Engineer: The surface this antibody Fv covers, on an Hfq-related domain-containing protein from Synechococcales, combines hydrophobic strand residues with charged loops.

The target: MEPSSFDPSLPSIRLLQTWIREKKILSLELSEGRRLIGVLIWQDQHCLALQPSDSDDPVLISRSAMLLVRPLPRGL

The starting Fv: VH: QVQLQESGPGLVKPSQTLSLTCSFSGFSLTSLFSSNGWIRQPSGKGLEWLAYISYDDDKAYNPSLKSRLTISKDTSKNQVSLKITSVTAADTAVYFCARGGPVQITYWGQGTLVTVSS VL: DIQMTQSTSSLSASVGDRVTITCRASQRISGYLAWYQQKPGKAVKLLIYYSFLLRSGVPSRFSGSGSGTDYTLTISSLQQEDFATYFCQQSYTDSYTFGQGTKLEIK

The predicted pose of the binder on its target:
């Protein structure tokens, strides 16, 4: 099976790209119960790059490891 | 290892300008979505946030002190500075530099005491 | 400005006790609350952020909870090193504010 190509027209990709552009603070629930808060920097075919709230080092998150991604509300 | 170190004058006379510098190691001031700033604590009292400067040079100041505060950064020296003009005895406090992300302060310096006295 | 209130300024407790420290915001802060530990002569430490998330390296006996305006820090079994002053802080707005602190003392 060929690797899937990156399709920027997918609704999920477009939503994530909107959150990257808007610098949304996100909560990510990952496999095995890990939870991260941070801001997405970029995405590619296989990964999201996150700047975690509690670390200066960005992390790469595999798309297959994500269970739920949601924005956190910001103040008025 | 991340370290923050305050440098200040110790003693400042009333009406003068208080200048503080924070030196950072173990990270860069250009790290995305980070902010660096200052908090103070008068003896036996609570914490008062003063100012921050973000990775992209956005600045915020405590509204009650804004007219007297100036925050700046020097990325090449990995330093953040705060100036407080026209100091009085009310400005006597321990001054902490700090670094954090969008929802919290992650790192604090050990603090430096500044006394405003004649 | 969002005022943060820690109604208890001082608590006495013994090693092994379960301790709860409370913090109330003057308006809803949507979980944007952090807890800090301060000891004399040491750098302030972040314990909890976003109301319940434990900072890496903080012992699991610390936990945070709450919503809306009312938040708590719990230490499930107090240790000798936990005697300190604890502050809450909101980050819902860009004008950060702190609670007055709760000093945890040996009984």
């Amino acid at each position: 099976m060929e690797p899937s190509s990156f399709d920027p027209s997918l609704p999920s990709i477009r939503l994530l790209q909107t959150w990257i552009r808007e610098k949304k603070i996100l909560s990510l629930e990952l496999s095995e119960g890990r939870r991260l808060i941070g801001v997405l920097i970029w995405q590619d075919q296989h990964c999201l790059a996150l700047q975690p709230s509690d670390s200066d080092d960005p992390v790469l998150i595999s798309r297959s490891a994500m269970l739920l991604v949601r924005p956190l509300p910001r103040g008025l | 290892q991340v370290q923050l170190q305050e440098s200040g004058p110790g003693l400042v006379k009333p009406s003068q300008t208080l200048s503080l510098t924070c030196s950072f190691s173990g990270f860069s001031l250009t790290s995305l979505f980070s902010s660096n700033g200052w908090i103070r604590q008068p003896s036996g009292k609570g914490l008062e946030w003063l100012a921050y400067i973000s990775y992209d040079d956005d600045k915020a100041y405590n509204p009650s002190l804004k007219s007297r505060l100036t925050i700046s950064k020097d990325t090449s020296k990995n330093q953040v500075s705060l100036k407080i003009t026209s100091v009085t005895a009310a400005d006597t406090a321990v001054y902490f530099c700090a670094r954090g992300g969008p929802v919290q302060i992650t790192y604090w310096g050990q603090g430096t005491l500044v006394t405003v006295s004649s | 400005d969002i005022q943060m209130t820690q109604s208890t300024s001082s608590l006495s407790a013994s090693v092994g006790d379960r301790v709860t420290i409370t913090c109330r915001a003057s308006q809803r802060i949507s979980g944007y609350l952090a807890w800090y530990q301060q000891k004399p002569g040491k750098a302030v430490k972040l314990l909890i952020y976003y109301s319940f998330l434990l900072r890496s390296g903080v012992p699991s006996r610390f936990s945070g909870s709450g919503s809306g305006t009312d938040y708590t820090l719990t230490i499930s079994s107090l240790q000798q090193e936990d005697f300190a002053t604890y502050f809450c802080q909101q980050s819902y707005t860009d004008s950060y504010t702190f609670g007055q602190g709760t000093k945890l003392e040996i009984k």

Analyst: The structures and binding effects are computed and would need confirming by experiment. Numbering is sequential along each chain. Binder residues are labelled heavy or light; all others are the target's.

Engineer: The first step is heavy P102E + light Y92R. The proline rests on target Ile25 and Ser53, the tyrosine on Arg74 and Gly75. Is this expected to enhance or reduce affinity?

Analyst: Expected to reduce it. No reliable pose emerges. Both mutations put charge into packing positions, and either could be responsible.

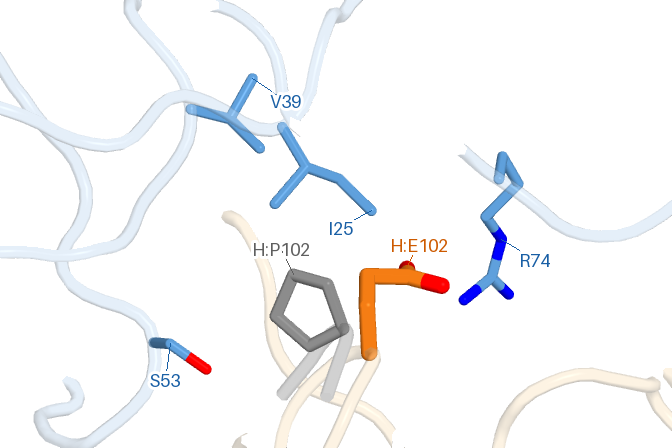
Heavy P102E overlaid on the parent's pose, with the old side chain gray, the new orange, and target Ile25, Val39, Ser53 and Arg74 blue. Here and below, any dashes link polar atoms that lie close in one sampled model; the discussion ignores those that don't recur across predictions.

Engineer: Will the target be bound less tightly after heavy P102L alone, replacing that same proline?

Analyst: No, about equally tightly, by prediction. Leucine keeps Ile25 and Ser53 and adds Gly38 and Val39, while bonds to Arg74 disappear, perhaps cancelling the gain. Proline stays.

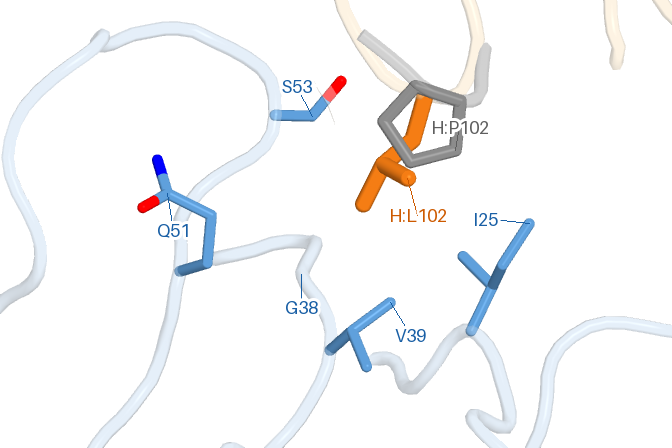
Heavy P102L with target Ile25, Gly38, Val39, Gln51 and Ser53.

Engineer: Evaluate heavy Y107L + light D94S. The tyrosine grazes target Asp56, and the aspartate forms a salt bridge with Arg74. Better, worse or equivalent?

Analyst: Predicted equivalent, so neither is kept. Neither replacement holds a contact, suggesting that bridge is dispensable.

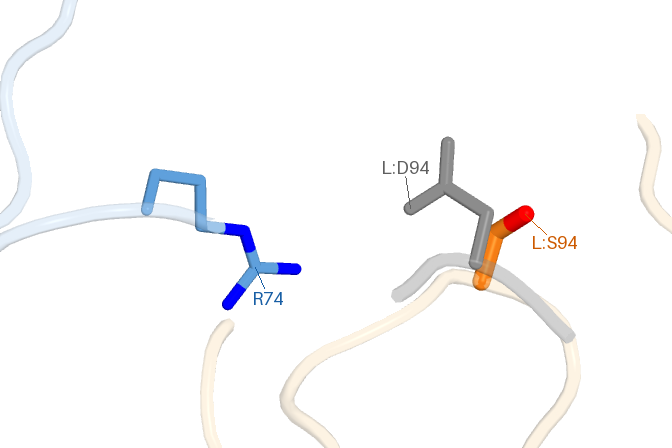
Light D94S with target Arg74.

Engineer: Classify the effect on binding of heavy T106Y + light F52E. The threonine skims target Ser53 and Asp54; the phenylalanine lies against Arg35.

Analyst: Increased, as modelled, making this the parent sequence. Tyrosine lies along the loop from Ser53 to Asp56 and hydrogen-bonds to Asp56, while glutamate forms a salt bridge with Arg35. Broader coverage or charge pairing could explain it; this step cannot separate them.

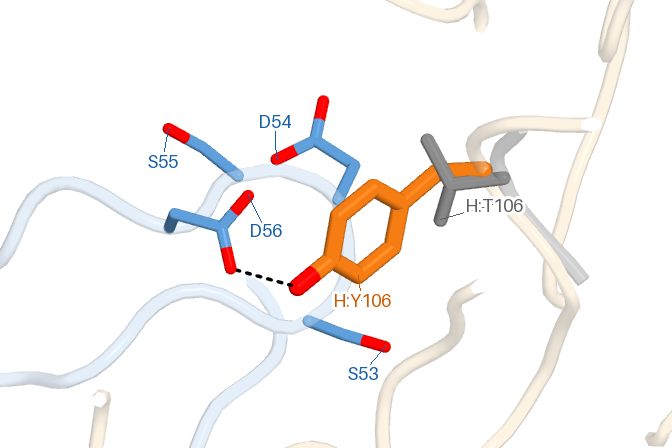
Heavy T106Y with target Ser53, Asp54, Ser55 and Asp56.

Engineer: Heavy Arg99 has a salt bridge with target Asp56. What does heavy R99L do to affinity?

Analyst: It sharply lowers predicted affinity, leaving no dependable pose. Leucine cannot pair with the aspartate, so that charge interaction probably anchors the interface.

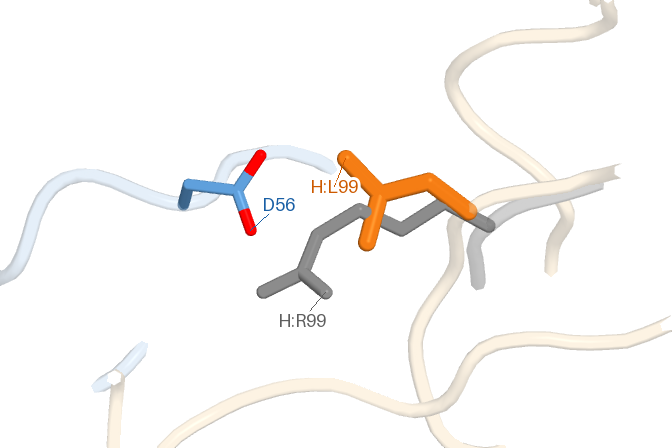
Heavy R99L overlaid on the parent's pose, with target Asp56.

Engineer: Tell me plainly whether heavy R99H + light Y50Q helps or harms. The arginine pairs with target Asp56; the tyrosine covers Ile37 and Leu72.

Analyst: It greatly harms computed binding, and the pose is uncertain. Histidine, shorter and mostly neutral, likely cannot replace the bridge. Glutamine may also sacrifice hydrophobic packing, but its share is unknown.

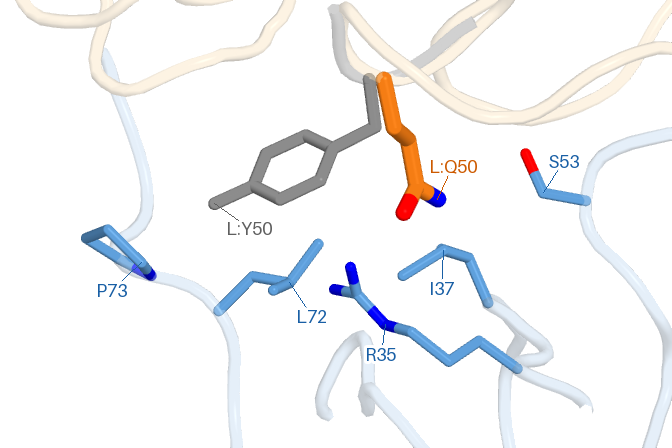
Light Y50Q overlaid on the parent's pose, with target Arg35, Ile37, Ser53, Leu72 and Pro73.

Engineer: In heavy V103I + heavy Y106S, the outgoing valine touches target Ile25 and Ile37, and the tyrosine lines the Asp56 loop. Affinity-enhancing or reducing?

Analyst: Expected to be reducing. Isoleucine meets Ile37 and Ser53, while serine only brushes the loop. Extra bulk at the first position or lost coverage at the second could be the cause.

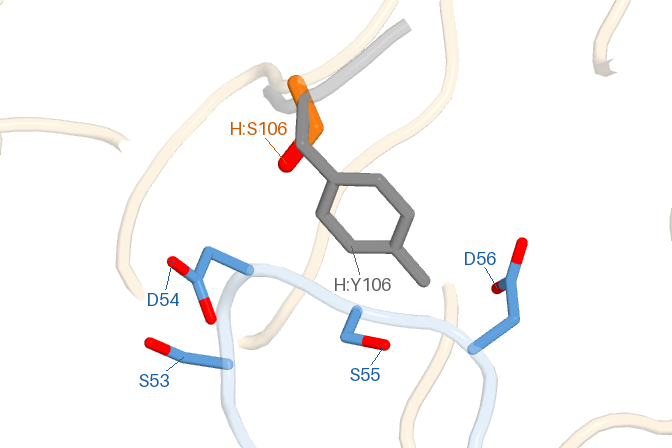
Heavy Y106S with target Ser53, Asp54, Ser55 and Asp56.

Engineer: Heavy Ser34 hardly reaches target Asp56. Will binding be less tight after heavy S34K?

Analyst: No, it is predicted to be tighter, and the mutation joins the parent sequence. Lysine lies against Gln51 and hydrogen-bonds to the backbone of Pro52 and Ser55. Its reach and positive charge probably suit this acidic loop's carbonyls.

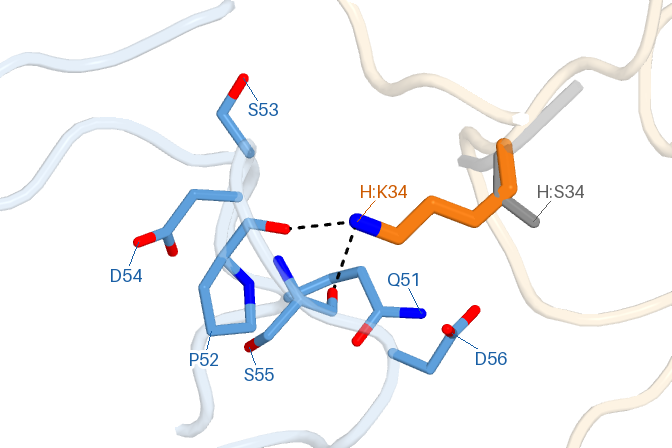
Heavy S34K with the target stretch from Gln51 to Asp56.

Engineer: Evaluate heavy F27I + heavy Y55G. The phenylalanine contacts target Asp56; the tyrosine just reaches Lys23.

Analyst: A worse binder, by prediction. Isoleucine still meets Asp56, and glycine makes no lasting contact. These small changes do not explain the decline.

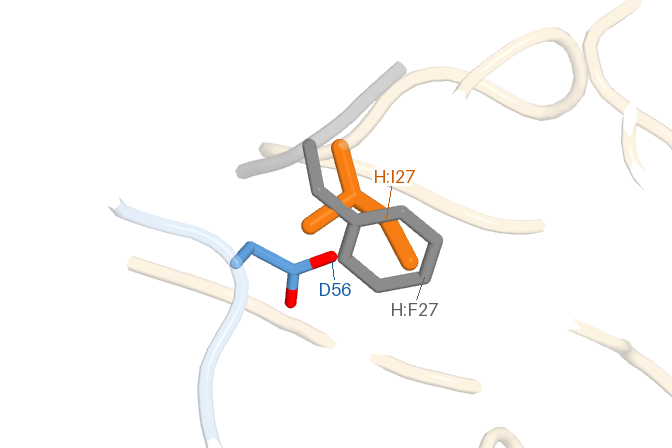
Heavy F27I with target Asp56.

Engineer: Heavy Y106S now comes alone, replacing the tyrosine along the target's Asp56 loop. Is binding increased, decreased or unchanged?

Analyst: Essentially unchanged in the model, so tyrosine stays. Serine merely grazes Ser53 and Asp54, but heavy Lys34 gains a hydrogen bond to the Ser53 backbone. The lysine may compensate, or the earlier pair's loss may come from heavy V103I.

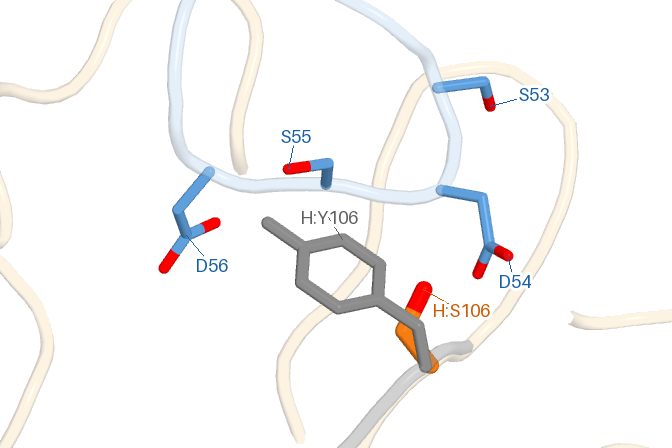
Heavy Y106S beside the target loop from Ser53 to Asp56.

Engineer: What does heavy S31T + heavy G100I do to affinity? The serine brushes target Gln51; the glycine has no stable contact.

Analyst: It raises predicted affinity, and both enter the parent sequence. Threonine only skims Gln51 and Asp56, and isoleucine holds no contact. The benefit may be indirect, through loop shape: heavy Tyr55 now hydrogen-bonds to Lys23, and heavy Lys34 to the Ser53 backbone.

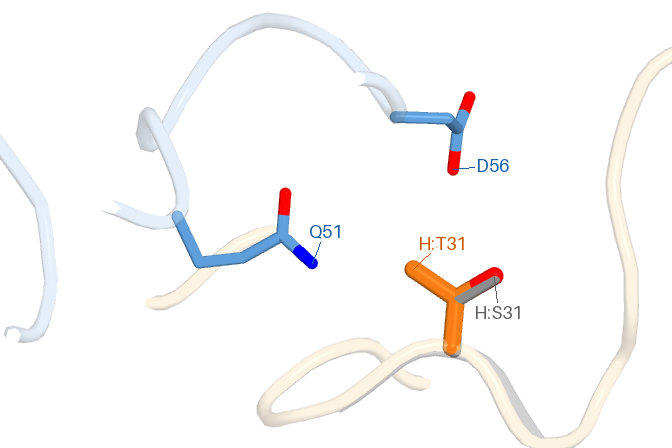
Heavy S31T with target Gln51 and Asp56.

Engineer: Light Glu52 pairs with target Arg35. Does light E52D help or harm?

Analyst: Neither, really, as computed. Aspartate keeps the salt bridge, probably because the flexible arginine accommodates a shorter partner. Glutamate stays.

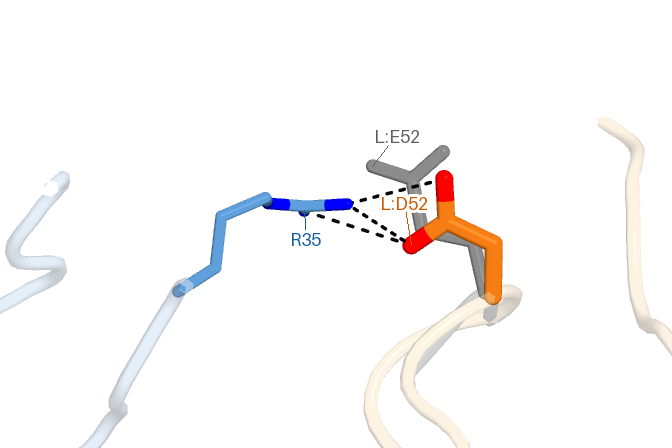
Light E52D with target Arg35.

Engineer: Take heavy Y106S + light Y32F. The first tyrosine lines the target's Asp56 loop; the second touches Leu72 and Pro73, hydrogen-bonding to the latter's backbone. Enhancing or reducing?

Analyst: Expected to be neither, so the parent sequence stands. Serine just reaches Ser53, while phenylalanine covers Leu72, Pro73 and Arg74 without the hydrogen bond. Ring packing may suffice, though a new salt bridge from heavy Asp56 to target Lys23 could offset losses.

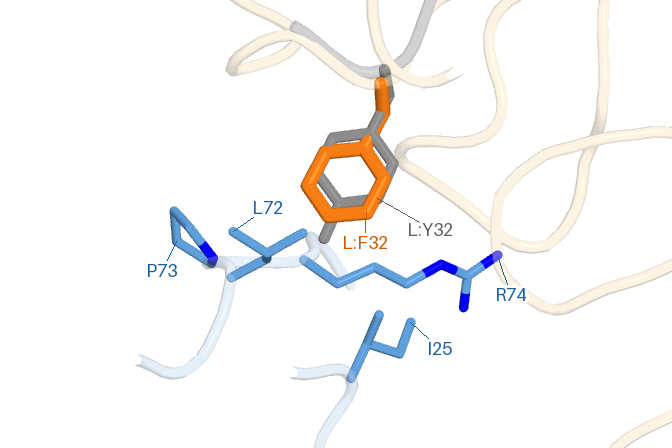
Light Y32F with target Ile25, Leu72, Pro73 and Arg74.

Engineer: Will the target be bound less tightly after heavy Y55Q + heavy V103L? The tyrosine hydrogen-bonds to target Lys23; the valine sits on Ile37.

Analyst: Yes, less tightly, by prediction. Glutamine loses Lys23. Leucine reaches Ile25, Ile37 and Leu72, but heavy Gln104 loses its bond to the Ser53 backbone. Either the missing tyrosine or crowding by leucine could be responsible.

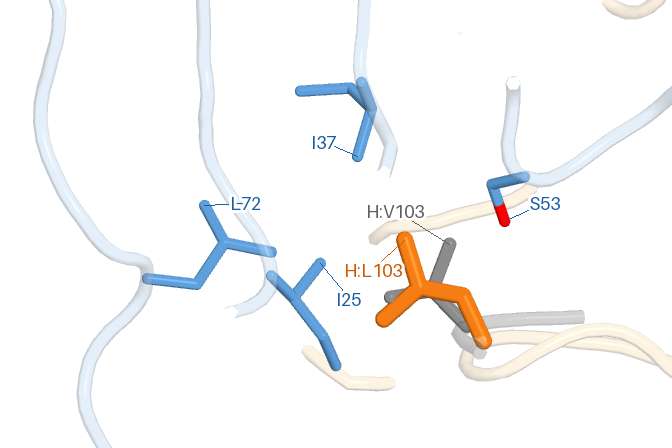
Heavy V103L with target Ile25, Ile37, Ser53 and Leu72.

Engineer: Evaluate heavy F27R + light E52W. The phenylalanine rests on target Asp56; the glutamate pairs with Arg35.

Analyst: Predicted equivalent, and not kept. Arginine retains Asp56 and forms a salt bridge with Asp57, while tryptophan lies against Arg35. One bridge may simply be traded for another.

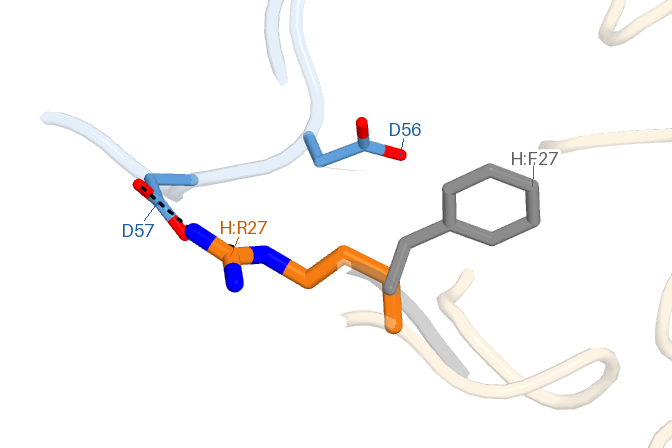
Heavy F27R with target Asp56 and Asp57.

Engineer: Which design ranks best overall?

Analyst: The one carrying heavy S31T + S34K + G100I + T106Y and light F52E. It is predicted to bind far better than the start, with a confidently modelled interface.

Its sequence: VH: QVQLQESGPGLVKPSQTLSLTCSFSGFSLTTLFKSNGWIRQPSGKGLEWLAYISYDDDKAYNPSLKSRLTISKDTSKNQVSLKITSVTAADTAVYFCARIGPVQIYYWGQGTLVTVSS VL: DIQMTQSTSSLSASVGDRVTITCRASQRISGYLAWYQQKPGKAVKLLIYYSELLRSGVPSRFSGSGSGTDYTLTISSLQQEDFATYFCQQSYTDSYTFGQGTKLEIK

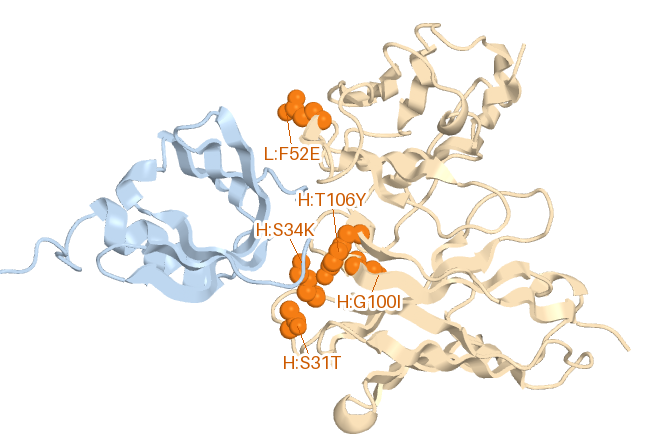
The final complex, with the target pale blue, the binder pale orange and side chains differing from the start as orange spheres.

Engineer: What does this target want from a binder?

Analyst: The predictions favor long, positive side chains at its acidic loop: heavy Arg99 pairing with Asp56, and heavy Lys34 bonding to the backbone. Heavy Gln104 and Tyr106 add polar contacts there, though the tyrosine looks replaceable once the lysine is present.

The hydrophobic patch of Ile25, Ile37, Val39 and Leu72 takes nonpolar or aromatic partners: heavy Phe33, Pro102 and Val103, and light Tyr32 and Tyr50. Light position 52, facing Arg35, accepts either acidic residue and possibly an aromatic one. Heavy Thr31 and Ile100 are favored as a pair.

Above all, the predictions argue against replacing heavy Arg99. More tentatively, since the evidence comes from paired mutations, they disfavor enlarging heavy Val103, removing heavy Tyr55 or light Tyr50, and putting charge at heavy position 102 or light position 92.